The target is a bacterial DNA-binding transcriptional MerR regulator.

Target sequence: MIWAMTTSTYLTPAQAVEESGFSLDTLRYYERIGLLGTVERSSSGHRRFTQDDLEWLGMLRCLRETGMPIAEMFRFAELVRAGEETYPERLAVLEEHNEQVEAQIANLRQQQRLIHAKIGFYRTALH

Starting binder sequence: MSEKEEIKEIARDEDDLKTLEGLLEIRDYLKKNGKKASEKAYEEFPSAPSYVVKFAIDNVFGKQ

Structure prediction before any mutation:
């Protein structure tokens, strides 16, 4: 017997946790406050995540991991939900955030130079 | 109390915690005073960014 229908790709809560890198508590809370849109439910009432949910969660993960304050994540989410007319504002939010990311990179490079100097010191001391 | 504990685990720093606590306060105000108080919420929470107030309104009443 061959499966004759295309199965929609849904993820269980456990799969969504694994794929997104968010804890289940975070996913539930993001849904509760509206940062993650209403997640579909199976016939049994369990959450099932779509590929679109995972793409959005990937964006949220990126913004969070690069240090975007949750207030700015709210701002970005509201802009996305308002439709394409907000593209200029979305761009401005991301450009401003990217300036902060560039500052983080510069700081990390500076800290890395100190680490490299200490590595050299200890390599010499071992000889 | 449970939600207050959840926001402590979700917040990455003090600024996030402040934002989430503010969200809870704004939501409680909106639930108490109803949808017609939405415009007044901006005046009632002047230290909150306007988009946090808007986010709370949409959370309680749904997007209109």
């Amino acid at each position: 017997m061959i499966w004759a229908m295309t199965t929609s790709t849904y993820l269980t809560p456990a799969q969504a946790v694994e794929e997104s890198g968010f804890s289940l508590d975070t996913l539930r809370y993001y849904e509760r406050i509206g940062l993650l849109g209403t997640v579909e439910r199976s016939s049994s009432g369990h959450r099932r995540f779509t590929q679109d949910d995972l793409e959005w969660l990937g964006m949220l993960r990126c913004l969070r991991e690069t240090g975007m304050p949750i207030a700015e994540m709210f701002r970005f989410a509201e802009l996305v939900r308002a439709g394409e007319e907000t593209y200029p504002e979305r761009l401005a939010v991301l450009e401003e955030h990217n300036e902060q990311v560039e500052a983080q990179i510069a700081n990390l490079r500076q800290q890395q130079r100190l680490i490299h100097a200490k590595i050299g010191f200890y390599r010499t001391a071992l000889h | 109390m449970s939600e207050k504990e959840e926001i402590k685990e979700i917040a990455r720093d003090e600024d996030d915690l402040k934002t989430l606590e503010g969200l809870l306060e704004i939501r409680d105000y909106l639930k108490k005073n109803g949808k017609k108080a939405s415009e007044k919420a901006y005046e009632e929470f002047p230290s909150a960014p306007s988009y946090v107030v808007k986010f709370a309104i949409d959370n309680v009443f749904g997007k209109q």

All structures and binding outcomes here are computed predictions, with no measurements behind them.

## Mutant 1

Q: What does L20->M/R27->S/N59->L/K63->Y do to the starting binder?

A: The predicted effect is strongly negative, and no reliable binding pose emerges. Binder L20 rested against target I70, and binder N59 hydrogen-bonded to the backbone of target R32 and I33. Leucine's side chain cannot make those bonds, though any of the four mutations could be responsible. The starting binder remains the parent sequence.

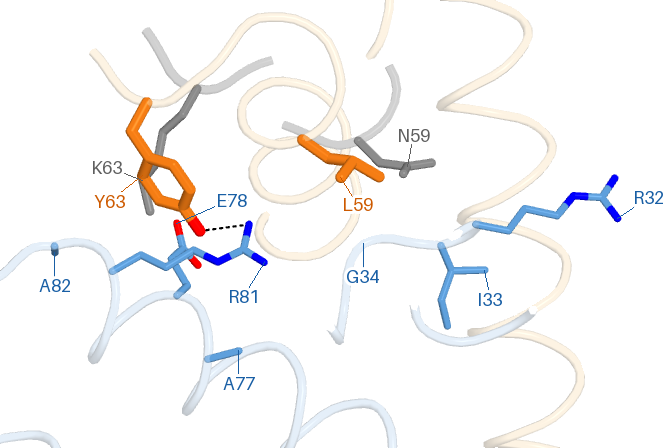
Binder N59->L/K63->Y near target R32, I33 and R81, with old side chains gray, new ones orange and target residues blue. In every panel, a dashed line is a polar contact in that particular model; the text goes by what most predictions agree on, which may be fewer bonds.

## Mutant 2

Q: How does the binder fare with E9->L/A48->Q?

A: This pair is predicted to stabilize the complex and is carried forward. Binder E9, in helix 1, sat near target D25, so removing its negative charge plausibly relieves repulsion. Neither new residue makes a steady target contact, but binder I10 gains one with target T26.

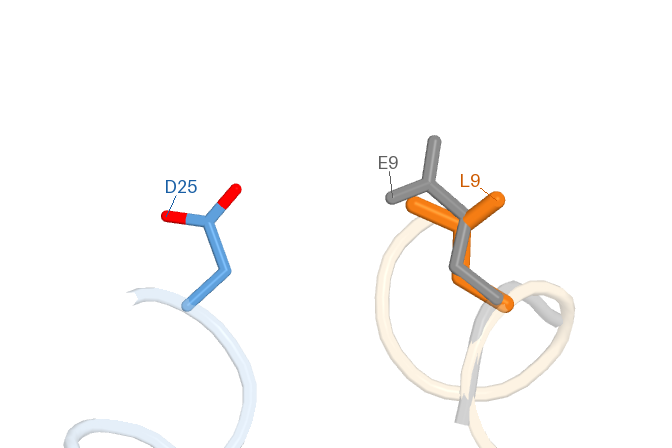
Binder E9->L beside target D25.

## Mutant 3

Q: What follows from K54->H/F55->I in binder helix 4?

A: The predicted effect is strongly negative, leaving no dependable pose. Binder K54 formed a salt bridge with target E78, while binder F55 lay against target I33, G34, L35, F74 and E78. Histidine is mostly uncharged and isoleucine is smaller than phenylalanine, so both interactions may suffer.

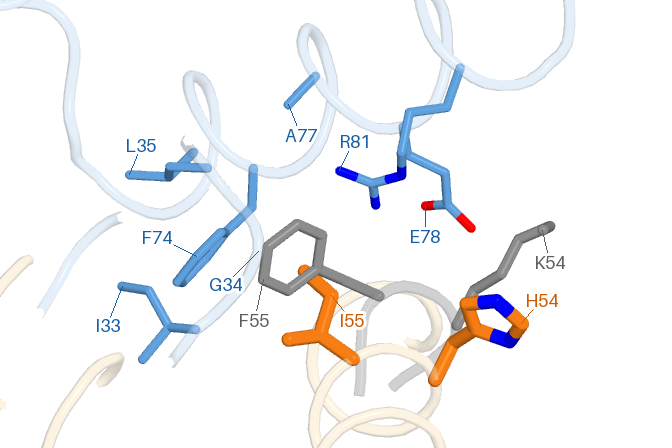
Binder K54->H/F55->I near target I33, F74 and E78.

## Mutant 4

Q: What about E6->F/I7->R in binder helix 1?

A: These mutations are predicted to destabilize the complex greatly. Binder F6 still touches target Y29 and adds D25, but gives up the glutamate's salt bridge to target R32, a possible cause. Binder R7 only grazes target Y29, as isoleucine did.

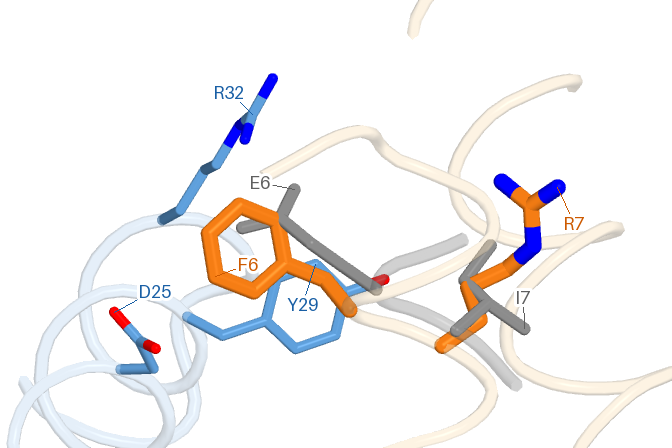
Binder E6->F/I7->R near target D25, Y29 and R32.

## Mutant 5

Q: How does the binder respond to I10->V/R12->Q/S38->T/S50->P?

A: The predicted effect is positive, making this the parent sequence. Binder V10 trades target T26 for Y30 while keeping Y29. In the following loop, binder Q12 retains a hydrogen bond to the backbone of target R64 without placing a positive charge beside it, which may help. Binder positions 38 and 50 have no steady target contact, and no mutation can be credited alone.

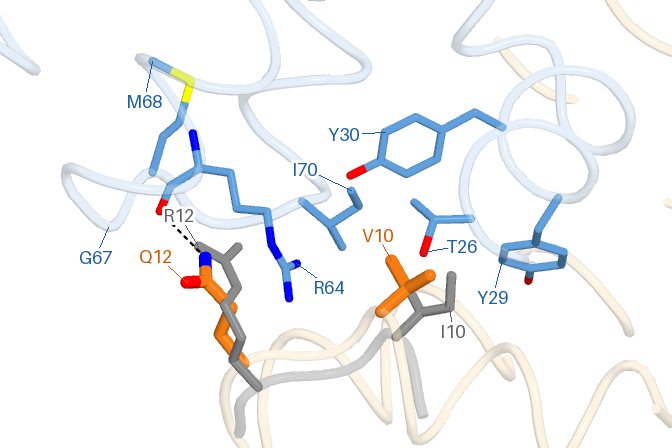
Binder I10->V/R12->Q near target T26, Y29, Y30 and R64.

## Mutant 6

Q: What happens with V52->W/N59->M in binder helix 4?

A: The pair is predicted to destabilize the complex. Binder position 52 shifts its contact from target A71 to F74. Binder M59 still touches target I33, but the hydrogen bonds to the backbone there are gone, and nonpolar contact may not make up for them.

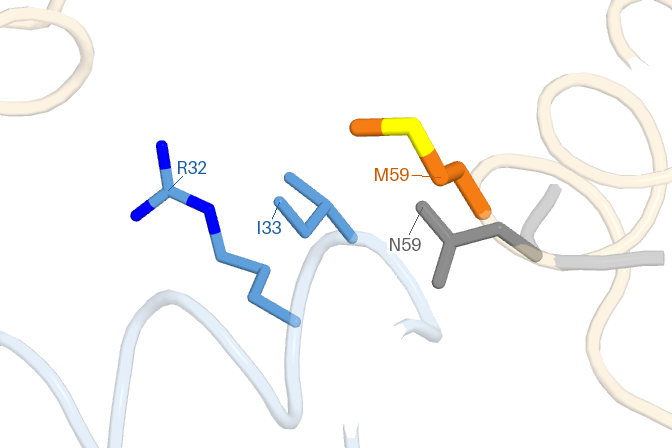
Binder N59->M near target R32 and I33, with the old binder overlaid on the new pose.

## Mutant 7

Q: Where does E6->W/V10->D/Q12->D/D16->N take the binder?

A: Its predicted effect is sharply negative, with no credible pose. Binder W6 cannot keep the salt bridge to target R32, and binder D10 puts a charge where valine met target Y29 and Y30. The other mutations may disturb hydrogen bonds to the backbone of target R64 and I70.

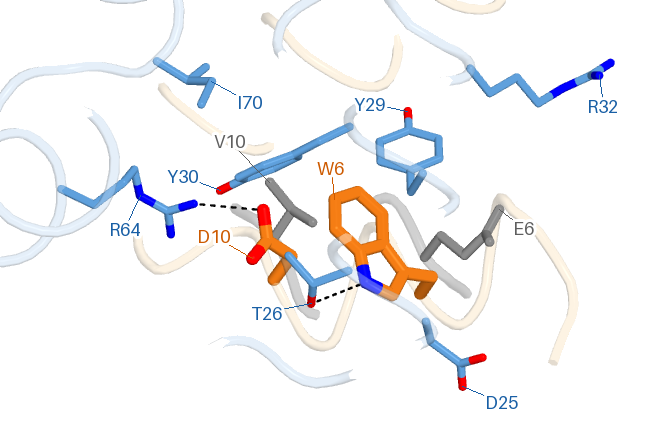
Binder E6->W/V10->D near target Y29, Y30 and R32.

## Mutant 8

Q: What does V10->I/Q12->R/R27->K/P50->S do to the binder?

A: The predicted effect is negative. Three mutations restore starting residues: binder I10 returns from target Y30 to T26, and binder R12 again brings like charge to target R64, despite an added hydrogen bond to the target M68 backbone. This fits the reading of mutant 5, although binder S50 or K27 could also contribute.

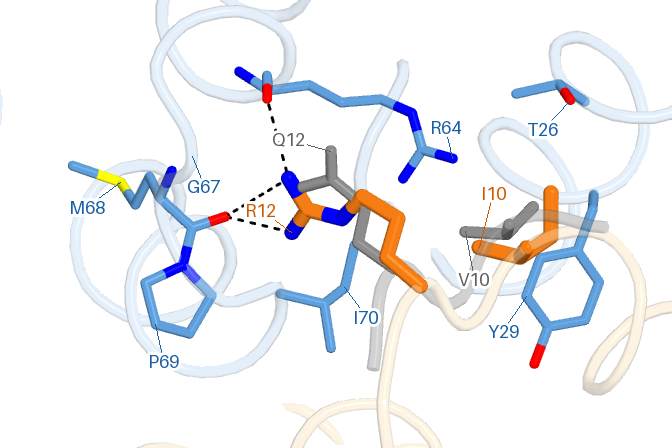
Binder V10->I/Q12->R near target T26, Y29, R64 and M68.

## Mutant 9

Q: How does S2->T, near the binder's N-terminus, fare?

A: The predicted effect is about neutral, and the parent sequence keeps serine. Neither small hydroxyl side chain makes steady contact with the target.

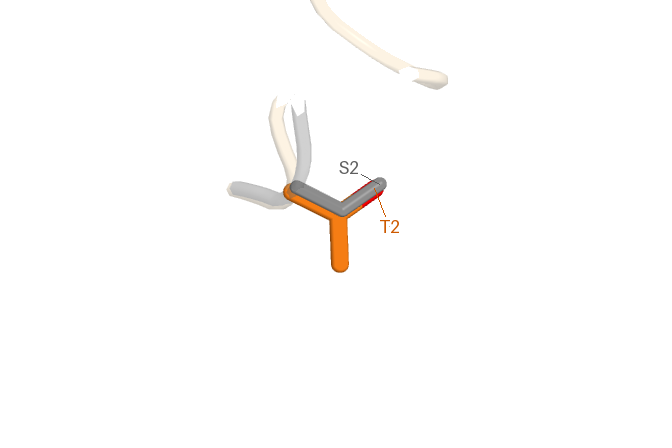
Binder S2->T, with no target residue near enough to draw.

## Mutant 10

Q: What comes of D16->E in binder helix 2?

A: It is predicted to destabilize the complex severely. Binder D16 hydrogen-bonded to the backbone of target I70. Glutamate loses that bond and forms a salt bridge with target R64, while binder V10 loses target Y30 and binder T19 loses target F74. Since the charge is unchanged, side-chain length seems to matter.

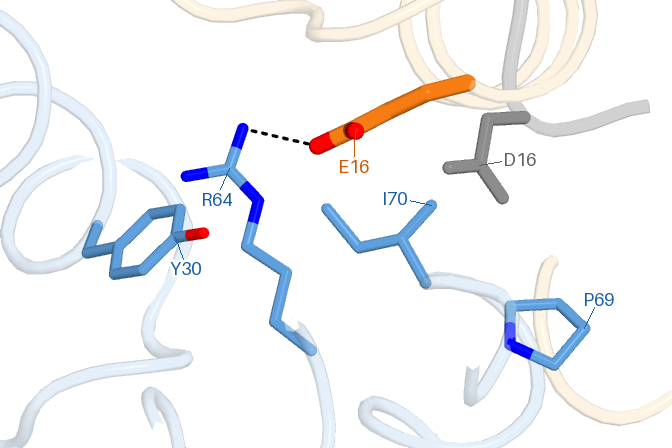
Binder D16->E near target Y30, R64 and I70.

## Mutant 11

Q: What is the effect of binder F55->M?

A: The predicted effect is negative. Methionine keeps target I33, G34 and F74 but loses L35, and binder V52 loses target A71. A flexible chain probably fills this hydrophobic patch less well than a broad ring.

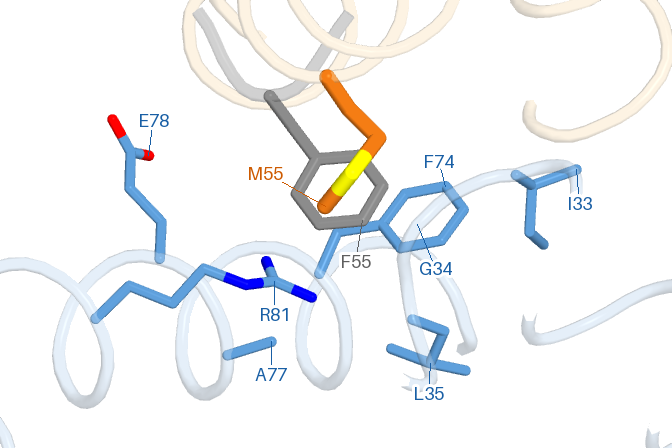
Binder F55->M near target I33, G34, L35 and F74.

## Mutant 12

Q: How does the binder do with V10->D/N59->Y?

A: This mutant is predicted to destabilize the complex strongly, and its pose is unresolved. Aspartate may be costly to bury against target Y29 and Y30, while bulky tyrosine is unlikely to reproduce asparagine's bonds to the backbone of target R32 and I33.

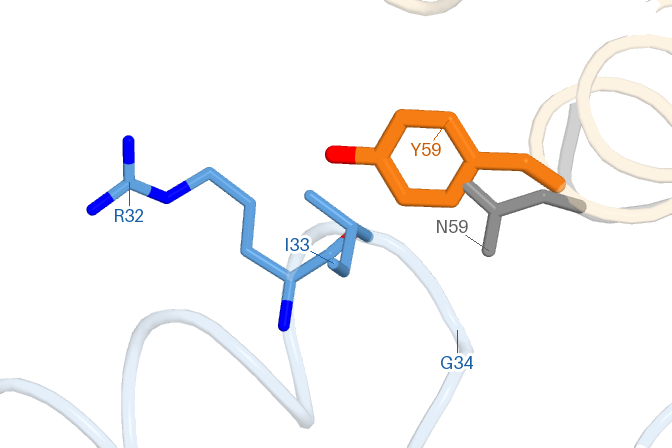
Binder N59->Y near target R32, I33 and G34, with the mutant overlaid on the earlier pose.

## Mutant 13

Q: What about Y51->R/F55->L in binder helix 4?

A: A large negative effect is predicted, without a reliable pose. Binder Y51 lay against target A71 and R75 and hydrogen-bonded to target E72. Arginine might be repelled by R75, and leucine offers target I33 and F74 less surface than phenylalanine.

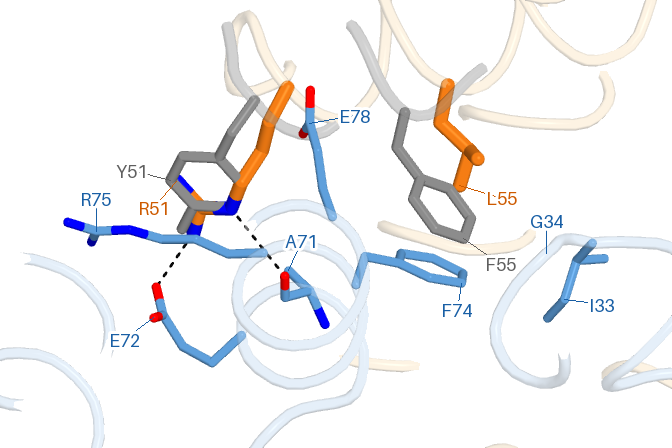
Binder Y51->R/F55->L near target I33, E72, F74 and R75.

## Mutant 14

Q: What changes with Y51->V/N59->I in the binder?

A: These mutations are predicted to destabilize the complex. Binder V51 touches target F74, R75 and E78 but loses the hydrogen bond to E72. Binder I59 touches target I33 without bonding to the backbone. Either polar loss could explain the result.

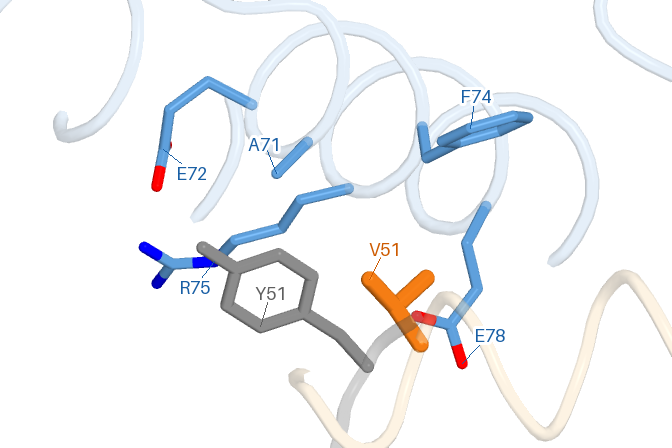
Binder Y51->V near target E72, F74, R75 and E78.

## Mutant 15

Q: How does E6->K/V10->K/F55->R/N59->E affect the binder?

A: The predicted effect is strongly negative, and no trustworthy pose results. Binder K6 reverses the charge that paired with target R32, while binder K10 and R55 bring charge to two largely nonpolar contacts. Binder E59 also lacks asparagine's hydrogen-bond donor, so several causes are plausible.

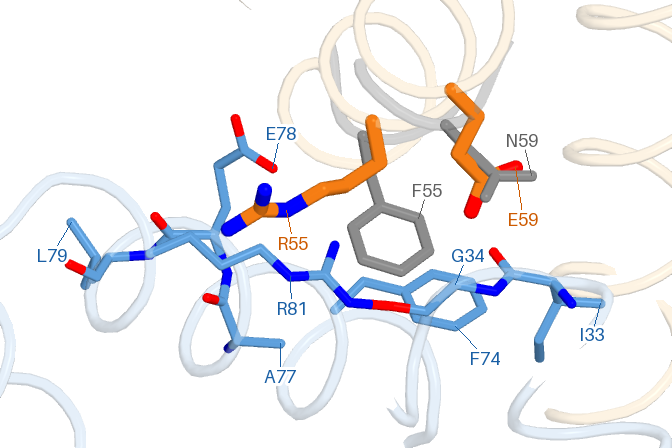
Binder F55->R/N59->E near target I33, F74 and E78, with the mutant overlaid on the earlier pose.

## Mutant 16

Q: What results from binder L9->F/L23->Y/K54->T/F55->V?

A: The set is predicted to destabilize the complex greatly, leaving the pose uncertain. Binder L23 and F55 both met target I33 and F74, where tyrosine may crowd and valine may leave a gap. Binder T54 cannot form a salt bridge with target E78.

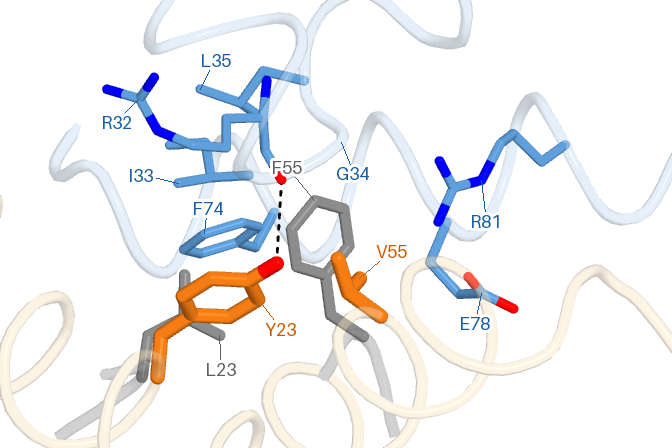
Binder L23->Y/F55->V near target I33, L35 and F74.

## Mutant 17

Q: And I7->V/F55->S in the binder?

A: The predicted effect is very negative. Binder position 7 only brushes target Y29 either way. Binder S55 hydrogen-bonds to the target I33 backbone but keeps nonpolar contact only with target F74, making the missing ring the likelier cause.

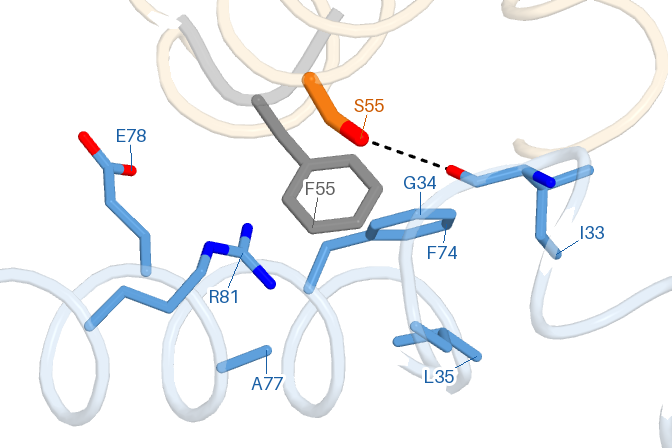
Binder F55->S near target I33, G34, L35 and F74.

## Mutant 18

Q: What does L24->A in binder helix 2 do?

A: It is predicted to stabilize the complex and joins the parent sequence. Neither residue steadily touches the target, so direct contacts do not explain this. The helix may settle differently: binder L20 gains target Y29, although binder Q12 loses its hydrogen bond to target R64.

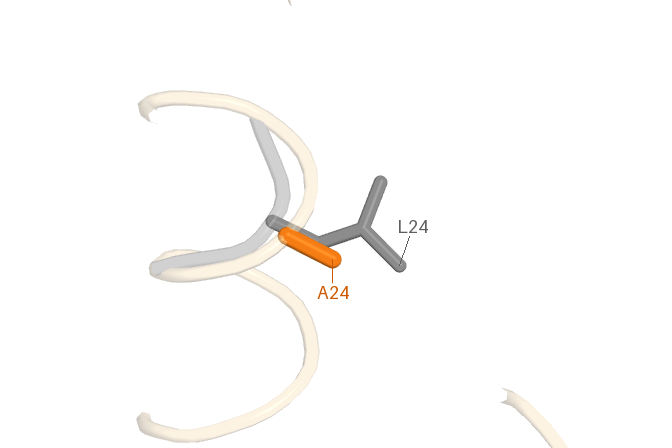
Binder L24->A, with no target residue near enough to draw.

## Mutant 19

Q: How does the binder fare with V10->I/Q12->K/K54->R/F55->A?

A: The predicted effect is strongly negative. Binder I10 keeps valine's contacts, but binder K12 puts positive charge beside target R64, binder R54 loses the salt bridge to target E78, and binder A55 reaches only target F74. Any of these three could contribute.

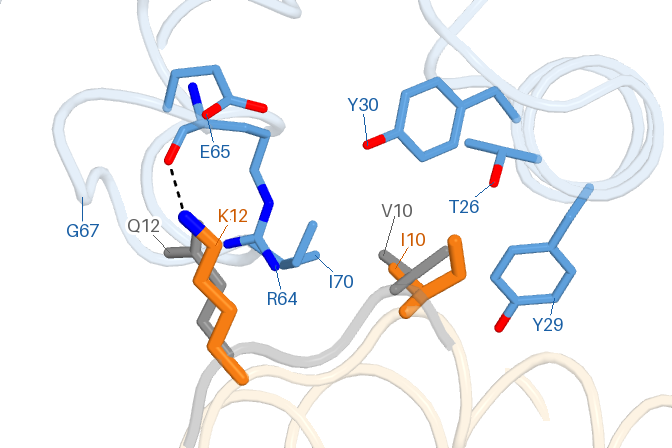
Binder V10->I/Q12->K near target Y29, Y30 and R64.

## What the predictions favor

The best design is mutant 18, carrying E9->L/I10->V/R12->Q/L24->A/S38->T/A48->Q/S50->P, and it is predicted to bind far better than the start.

Final binder sequence: MSEKEEIKLVAQDEDDLKTLEGLAEIRDYLKKNGKKATEKAYEEFPSQPPYVVKFAIDNVFGKQ

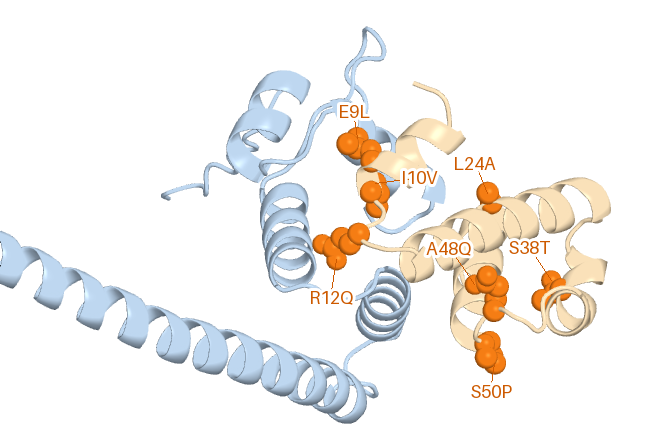
The final complex, with the target pale blue, the binder pale orange and side chains that differ from the start as orange spheres.

The predictions favor a nonpolar center, with binder F55 and L23 against target I33 and F74, binder T19 and L20 against target I70, and binder V10 against target Y29 and Y30. Phenylalanine at position 55 outperforms methionine directly, and every combination replacing it fares much worse.

Around that center, they favor aspartate over glutamate at binder position 16, bonding to the target I70 backbone. Evidence from combined mutations also supports binder N59 for the backbone of target R32 and I33, binder Y51 for target E72, and salt bridges from binder E6 and K54 to target R32 and E78. Alanine is preferred to leucine at binder position 24.

The modelled results argue against an acid at binder position 9 near target D25, a positive charge at position 12 near target R64, any charge at position 10, and trading the interface's hydrogen bonds for nonpolar contact.